The target is an isopeptide-forming domain-containing fimbrial protein from Bacillaceae.

Target sequence: GDTVVYTIEARNTVSDSLFENLTITDQLPEGLTFVEGSLEVSHGGTGSFENGTVTAEFGEVTDTEWRTVTFEATIDSGYVGETIENVALVEVPNIDEPDEPGTDIDVDPKEPKL

Starting nanobody, numbered sequentially along the chain: QVQLVESGGGSVQAGGSLRLSCVASGDISDFNIMGWFRQAPGKEREGVAALVVGVGKGYYADSVKGRFTVSLDNAKNTVYLQMNSLKPEDTALYYCAATERRGPFLVNNDNYDYWGQGTQVTVSA

The two are predicted to dock like this:
């Protein structure tokens, strides 16, 4: 299969607001195979791929710059022409509802078009 | 209104090098992906390279891997395409493109929001 590049981005939209530990996770769905060595993480974050899951940790975030995770996955042969839903989770321990005033977290799209 | 302006095109002998530049009128950090495309006469436009702005990493079509490099200079609001070991088959009109859209992509996918006017590259045998 073809190789798809995923980008997952999140940011704090409020200056002087604190994210205590911004974490992005993405459990790759059936139909995608992670490409070893393809993971890149912005701002000196820590990234890993284990047990089918991409994890990126950015630690304390006080600015409004985008934090970005990118990786490659190949489309398994049985899934060519199918819609593959890939959903990332963004977690900030001190933010219960990311859409509340003072925060804005943009999360990647769900479905690659092949 | 975002505008992209390419430059650096020209004529070169096979085996030579050129560096294309794409200057954006808006803040380049607002884009997710910037791409380079090319179209030769009588051919469909094809993706050449793409850069994920947030990490500065380039992705390439198989036909140019190892020869072309895409890079970013945030201070100059400019994306470059360094083209080495040029072949006559690289002759084309080269376009810069950019998108704010989030999501997965393929290098050859041309679903971009903003496009430049193109700069001609001609490689002689």
């Amino acid at each position: 299969g073809d190789t798809v590049v995923y980008t997952i981005e999140a940011r704090n939209t409020v200056s002087d607001s604190l994210f205590e530990n911004l974490t992005i996770t993405d459990q790759l769905p059936e139909g995608l195979t992670f490409v070893e060595g393809s993971l890149e993480v912005s701002h000196g974050g820590t990234g890993s791929f284990e047990n089918g899951t991409v994890t990126a940790e950015f630690g304390e975030v006080t600015d409004t710059e985008w934090r970005t995770v990118t990786f490659e996955a190949t489309i398994d042969s049985g899934y060519v022409g199918e819609t593959i839903e890939n959903v990332a989770l963004v977690e900030v321990p001190n933010i219960d509802e990311p859409d509340e005033p003072g925060t804005d977290i943009d999360v990647d799209p769900k479905e690659p078009k092949l | 209104q975002v505008q992209l302006v390419e430059s650096g095109g020209g004529s070169v002998q096979a085996g030579g090098s050129l560096r294309l530049s794409c200057v954006a009128s808006g803040d380049i950090s607002d884009f997710n992906i910037m791409g380079w495309f090319r179209q030769a006469p009588g051919k469909e436009r094809e993706g050449v390279a793409a850069l994920v702005v947030g990490v500065g990493k380039g992705y390439y079509a198989d036909s140019v891997k190892g020869r072309f490099t895409v890079s970013l200079d945030n201070a100059k609001n400019t994306v470059y395409l360094q083209m080495n070991s040029l072949k006559p088959e690289d002759t084309a009109l080269y376009y810069c493109a950019a998108t704010e859209r989030r999501g997965p992509f393929l290098v050859n996918n041309d679903n971009y929001d903003y496009w430049g006017q193109g700069t001609q590259v001609t490689v002689s045998a």

All structures and binding changes here are computational predictions, not measurements.

Is binding lost with Y59F?

Prediction: Yes, modelled binding declines, so the starting nanobody remains the working design. Tyr59, in the binder's CDR2, rests against target Val5 and Glu72 and hydrogen-bonds to target Thr70. Phenylalanine keeps the ring but lacks the hydroxyl, and the variant has no reliable pose. The hydroxyl probably helps seat the starting design.

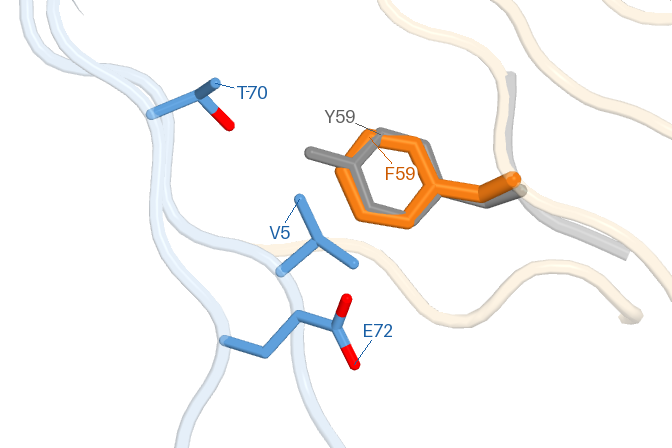
Y59F is shown with the old side chain in gray, the new one in orange, and target Val5, Thr70 and Glu72 in blue. These views use one predicted model apiece and draw its polar contacts as dashes; the text counts only contacts that most of the models share.

Would you expect K57Y/G103L/F105V to destabilise the complex?

Prediction: Yes, the complex is likely destabilised. CDR2 Lys57 forms a salt bridge with target Glu40 and a hydrogen bond to the backbone of target Ser38. In CDR3, Gly103 grazes the target, while Phe105 meets target Val5 through packing and a backbone hydrogen bond. The variant cannot be placed with confidence, and the lost charge, added bulk at 103 or missing ring could each contribute.

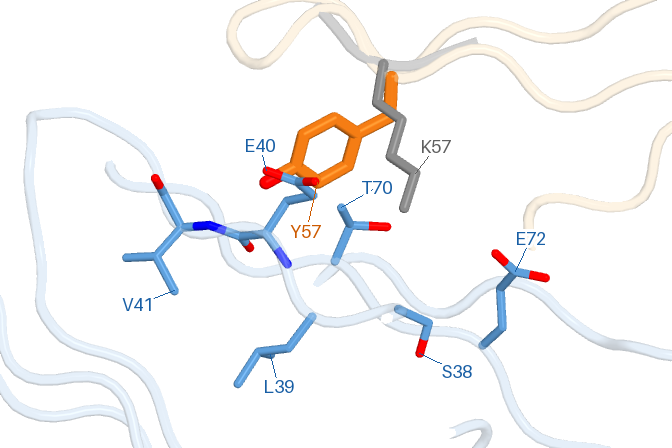
K57Y is laid onto the earlier pose, near target Ser38, Glu40 and Glu72.

Is the nanobody a worse binder after V52H/Y59W/L106M?

Prediction: Yes, it is expected to bind worse. Binder Val52 lightly touches target Thr7, Thr68 and Thr70, Tyr59 bonds to that same Thr70, and CDR3 Leu106 leans on target Val4. Histidine and tryptophan may crowd the threonines, while methionine is more flexible than leucine. Without a dependable pose, these remain possibilities.

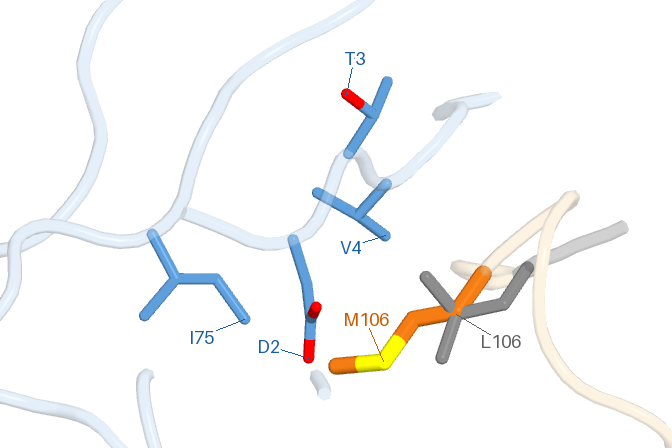
L106M is shown beside target Asp2, Thr3, Val4 and Ile75.

True or false: N32Y/R102S/G103S strengthens binding.

Prediction: False; computed binding gets weaker. CDR3 Arg102 pairs with target Glu9 and lies against target Trp66, whereas CDR1 Asn32 and CDR3 Gly103 make only glancing contact. Serine lacks arginine's reach and charge, and the other substitutions add bulk near target Thr7. No clear pose emerges to suggest which change matters.

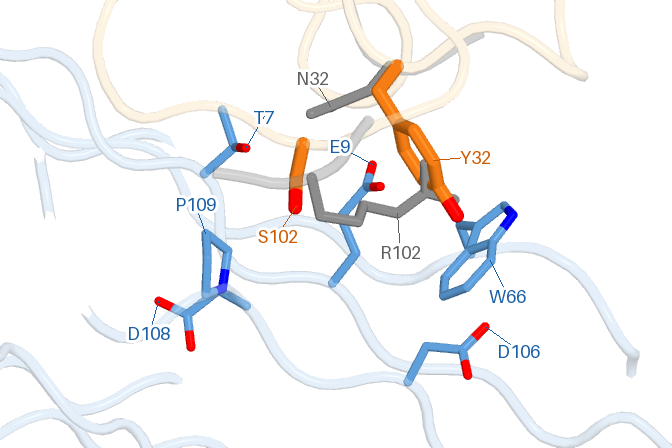
R102S and N32Y are laid onto the earlier pose, near target Thr7, Glu9 and Trp66.

Would P104R be considered an affinity-maturing change?

Prediction: No, it erodes predicted affinity. CDR3 Pro104 sits against target Tyr6 and Pro112, where its compact ring offers nonpolar contact and restrains the binder's backbone. A flexible, charged arginine may sacrifice both benefits, although the variant's placement is uncertain.

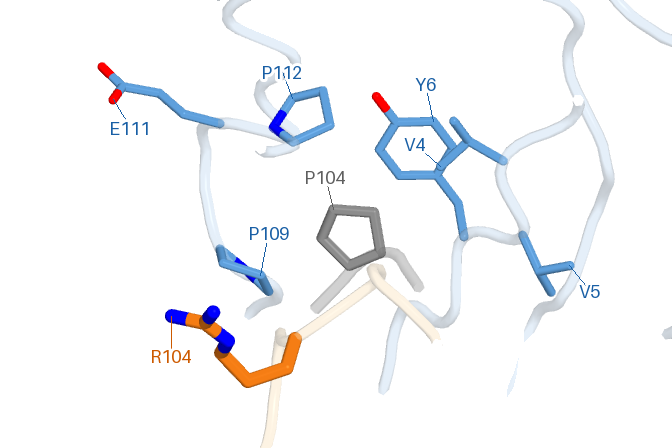
P104R is laid onto the earlier pose, near target Tyr6, Glu111 and Pro112.

How does N32G/G54K/V55P compare with the working design?

Prediction: It probably underperforms. CDR2 Val55 nestles among target Glu40, Val41, Ser42, Thr68 and Thr70, while binder Asn32 and Gly54 only skim the surface. Replacing a glycine and putting proline next to it could reshape CDR2, and a new glycine could loosen CDR1. The variant yields no trustworthy pose to check either idea.

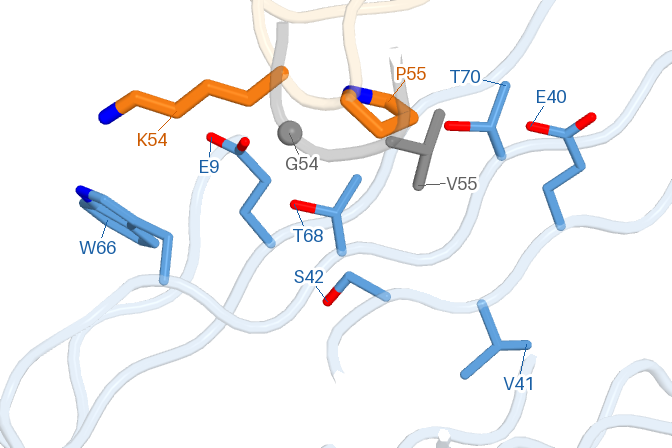
V55P and G54K are shown with target Glu40, Val41, Ser42 and Thr68.

Is binding lost with F105W?

Prediction: Yes, binding is predicted to decline. Binder Phe105 lies on target Val5, a strand residue, and their backbones share a hydrogen bond. Tryptophan could make the same bond, but the variant has no convincing pose. Its larger ring may be hard to accommodate with the rest of the binder as it stands.

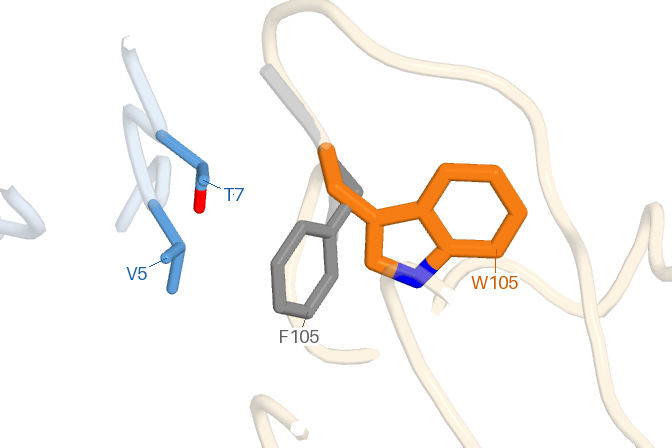
F105W is shown beside target Val5 and Thr7.

Would you expect N32A/G54P/R102Y to destabilise the complex?

Prediction: Yes, a less stable complex is likely. Tyrosine cannot reproduce the salt bridge from binder Arg102 to target Glu9. Alanine trims binder Asn32 near that glutamate, and proline restricts the CDR2 backbone near target Ser42 and Thr68. The new contacts are uncertain, and no single substitution can be blamed.

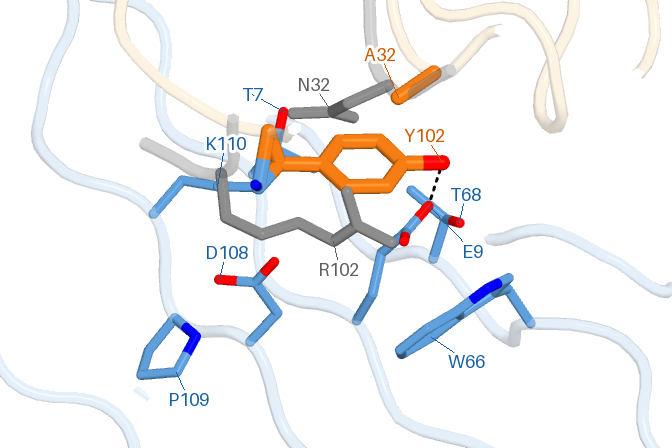
R102Y and N32A are shown with target Thr7, Glu9 and Trp66.

Is the nanobody a worse binder after V52T?

Prediction: Yes, it binds worse in the model. CDR2 Val52 brushes target Thr7, Thr68 and Thr70. Threonine has nearly the same shape but swaps a methyl for a hydroxyl, which may be costly to bury without a partner. That is an inference from chemistry, since the variant lacks a reliable pose.

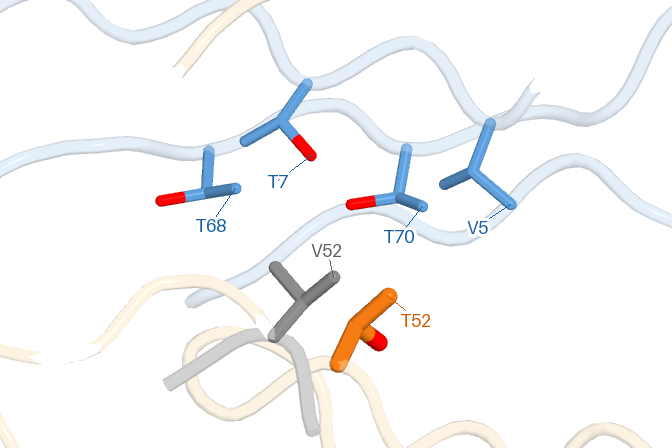
V52T is shown among target Val5, Thr7, Thr68 and Thr70.

True or false: G54D strengthens binding.

Prediction: False; predicted binding weakens, and the starting nanobody is still the working design. Binder Gly54 just reaches target Ser42 and Thr68. The variant's pose is unresolved, but aspartate may strain or crowd a turn suited to glycine, or be repelled by nearby target Glu9.

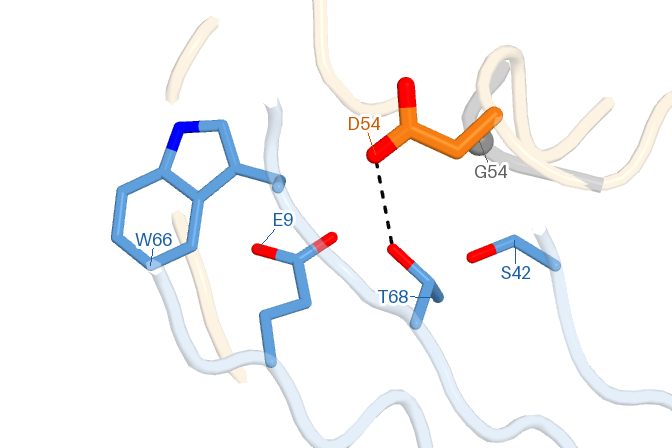
G54D is shown with target Glu9, Ser42, Trp66 and Thr68.

Would L106N be considered an affinity-maturing change?

Prediction: Yes, predicted affinity rises greatly, and this variant becomes the working design. Binder Leu106 contacts target Val4, whereas the polar Asn106 meets both Val4 and Tyr6, and the nanobody shifts. In CDR1, Asn32 now touches and hydrogen-bonds to target Glu9, and Ile33 settles on target Thr7.

CDR2 gives up the contact between Val55 and target Thr70, along with the hydrogen bonds from Lys57 to target Ser38 and from Tyr59 to target Thr70. The benefit may therefore come from reseating the whole binder more than from asparagine's own contacts.

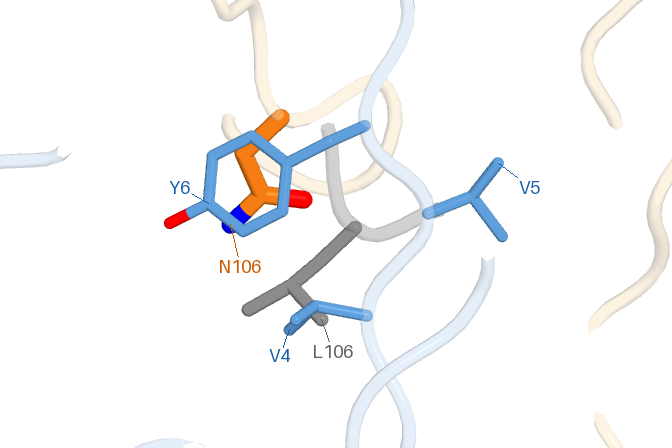
L106N is shown near target Val4, Val5 and Tyr6, with the old binder laid onto the new pose.

How does N32V/I33V/F105W compare with the working design?

Prediction: It probably outperforms it, and all three substitutions are carried forward. Binder Val32 trades asparagine's hydrogen bond to target Glu9 for packing on target Thr7, while the shorter Val33 loses steady contact. Binder Phe105 has a backbone hydrogen bond with target Thr7 before the change. Trp105 instead pairs with the backbone of target Val5, lies against that residue and hydrogen-bonds to Thr7.

The pose shifts again. Binder Pro104 moves from target Ile8 to Tyr6, binder Tyr59 leaves target Thr70, and binder Arg102 loses a backbone bond to target Glu9. F105W alone is unfavorable in the starting design, so either its effect depends on context or the valines outweigh its cost.

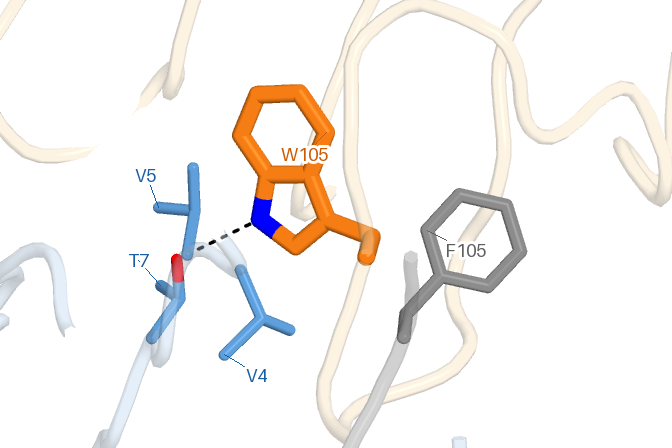
F105W is shown near target Val4, Val5 and Thr7, with the old binder laid onto the new pose.

Is binding lost with G56A/P104R/D110E?

Prediction: Yes, modelled binding falls sharply. Binder Pro104 contacts target Tyr6, Glu111 and Pro112, and arginine keeps the first two but loses Pro112. Binder positions 56 and 110 have no lasting contact before or after. New packing of binder Arg102 on target Glu9 and a backbone bond from binder Gly103 to target Thr7 do not compensate. Losing proline's rigidity is a plausible cause, given the result for P104R alone.

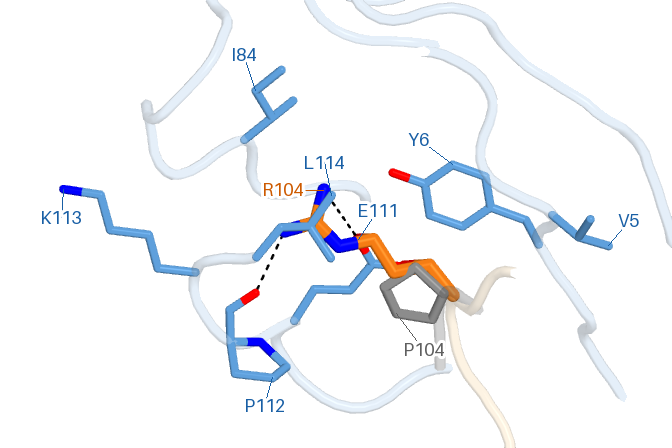
P104R is shown with target Tyr6, Glu111, Pro112 and Lys113.

Would you expect G56A/P104R/N108D to destabilise the complex?

Prediction: Yes, the complex is likely much less stable. Binder Arg104 again loses proline's contact with target Pro112, though it reaches target Val4 and Leu114 as well as Tyr6 and Glu111. Binder positions 56 and 108 make no steady contact in either form. The contacts hardly explain so large a drop. Altered loop shape might, but this variant shares both G56A and P104R with the previous one, so either could contribute.

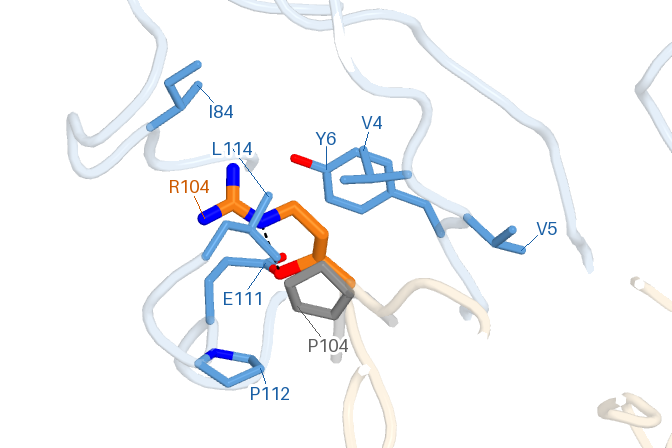
P104R is shown with target Val4, Tyr6, Glu111, Pro112 and Leu114.

Is the nanobody a worse binder after K57R/W105G/N106Y?

Prediction: Yes, it is expected to bind far worse. Glycine removes the ring that binder Trp105 lays on target Val5 and may loosen their backbone pairing. Arginine retains the charge that binder Lys57 offers target Glu40 but changes its geometry, and tyrosine adds bulk where binder Asn106 now only grazes target Thr3. No credible pose results, and the three effects cannot be separated.

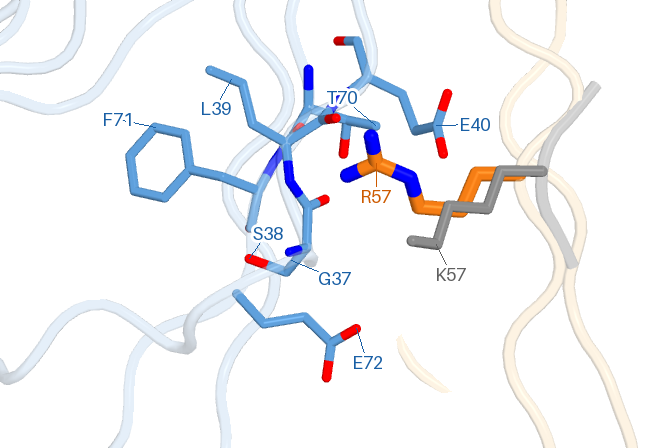
K57R is laid onto the earlier pose, near target Ser38, Glu40 and Glu72.

True or false: S29Q/D30S/V52I strengthens binding.

Prediction: False; computed binding gets much weaker. CDR1 Ser29 and Asp30 lightly touch target Trp66, with Asp30 also near target Arg11, and their replacements make no steady contact. The larger Ile52 presses on target Thr7 and Thr70, which valine only brushes, and the pose shifts.

Binder Tyr59 gains contact with target Thr70, and binder Arg102 gains packing and a backbone bond with target Glu9. However, binder Val55 leaves target Val41, binder Pro104 leaves target Tyr6, and binder Trp105 loses its backbone bond to target Val5. The lost interactions appear to matter more than those gained.

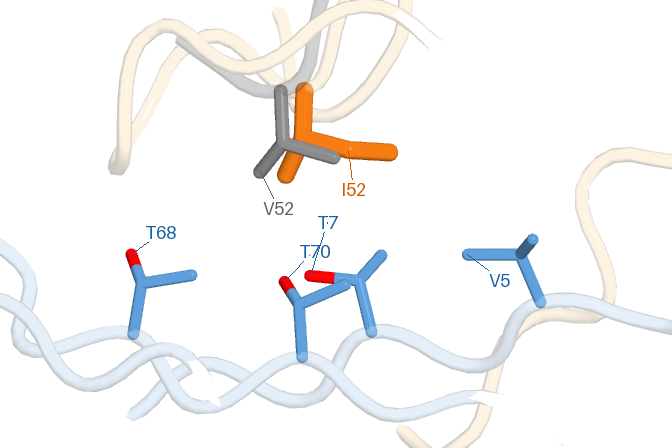
V52I is shown among target Val5, Thr7, Thr68 and Thr70.

Would R102V be considered an affinity-maturing change?

Prediction: Yes, predicted affinity improves, and the substitution is kept. Binder Arg102 forms a salt bridge with target Glu9 and rests on target Trp66, whereas Val102 merely skims target Thr7. The contacts do not explain the gain. An exposed salt bridge may be worth little, and a beta-branched valine may steady CDR3 in a way serine and tyrosine would not, although those appear only alongside other substitutions in the starting design.

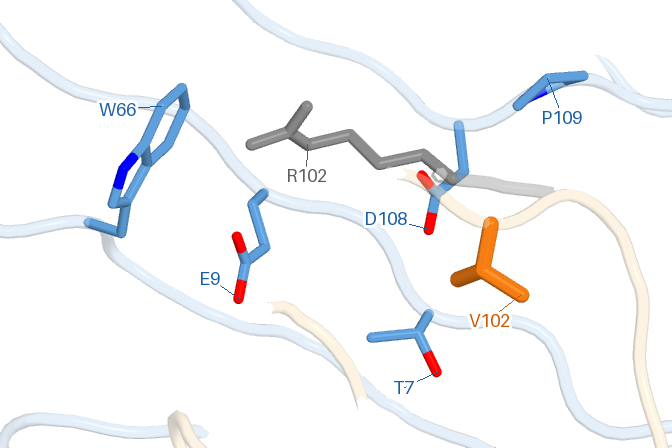
R102V is shown with target Thr7, Glu9 and Trp66.

The best design overall carries N32V/I33V/R102V/F105W/L106N. It is predicted to bind far better than the starting nanobody, with a confidently modelled interface.

Final sequence: QVQLVESGGGSVQAGGSLRLSCVASGDISDFVVMGWFRQAPGKEREGVAALVVGVGKGYYADSVKGRFTVSLDNAKNTVYLQMNSLKPEDTALYYCAATERVGPWNVNNDNYDYWGQGTQVTVSA

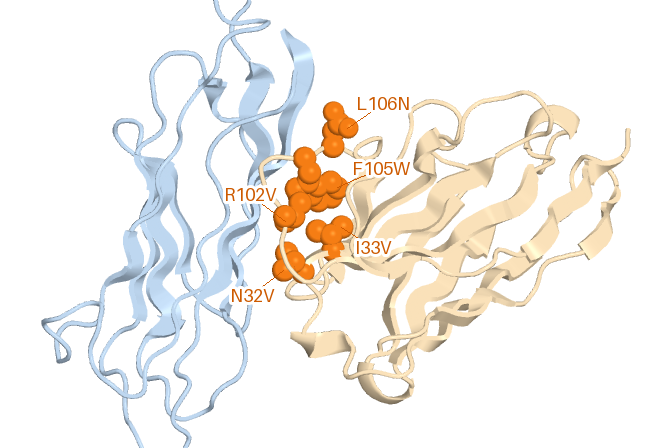
The final complex is shown with the target in pale blue, the binder in pale orange, and side chains that differ from the start as orange spheres.

The predictions favor a binder whose CDR3 lies along the target strand containing Val5, Tyr6 and Thr7. Binder Pro104 supplies a rigid ring against Tyr6, and Trp105 supplies packing and backbone pairing at Val5, plus a hydrogen bond to Thr7. Tryptophan is part of an improvement only with Asn106, Val32 and Val33 present. Asparagine at 106 and valine at 102 each help as single substitutions, though neither is a major contact in the final interface.

Compact nonpolar side chains suit the neighboring surface. Binder Val32 covers target Thr7 and Glu9, Val52 covers target Thr7 and Thr70, and Val55 covers target Glu40 to Ser42 and Thr68. The acidic patch suits a positive charge: binder Lys57 ends up against target Glu40, salt-bridged to Glu72 and hydrogen-bonded to the Ser38 backbone. Beside it, binder Tyr59 rests on target Val5 and Glu72.

The predictions disfavor arginine at binder position 104 and, at least in the starting design, threonine at 52, aspartate at 54 and phenylalanine at 59. They also argue against gaining contacts elsewhere at the expense of CDR3's hold on target Val5 and Tyr6.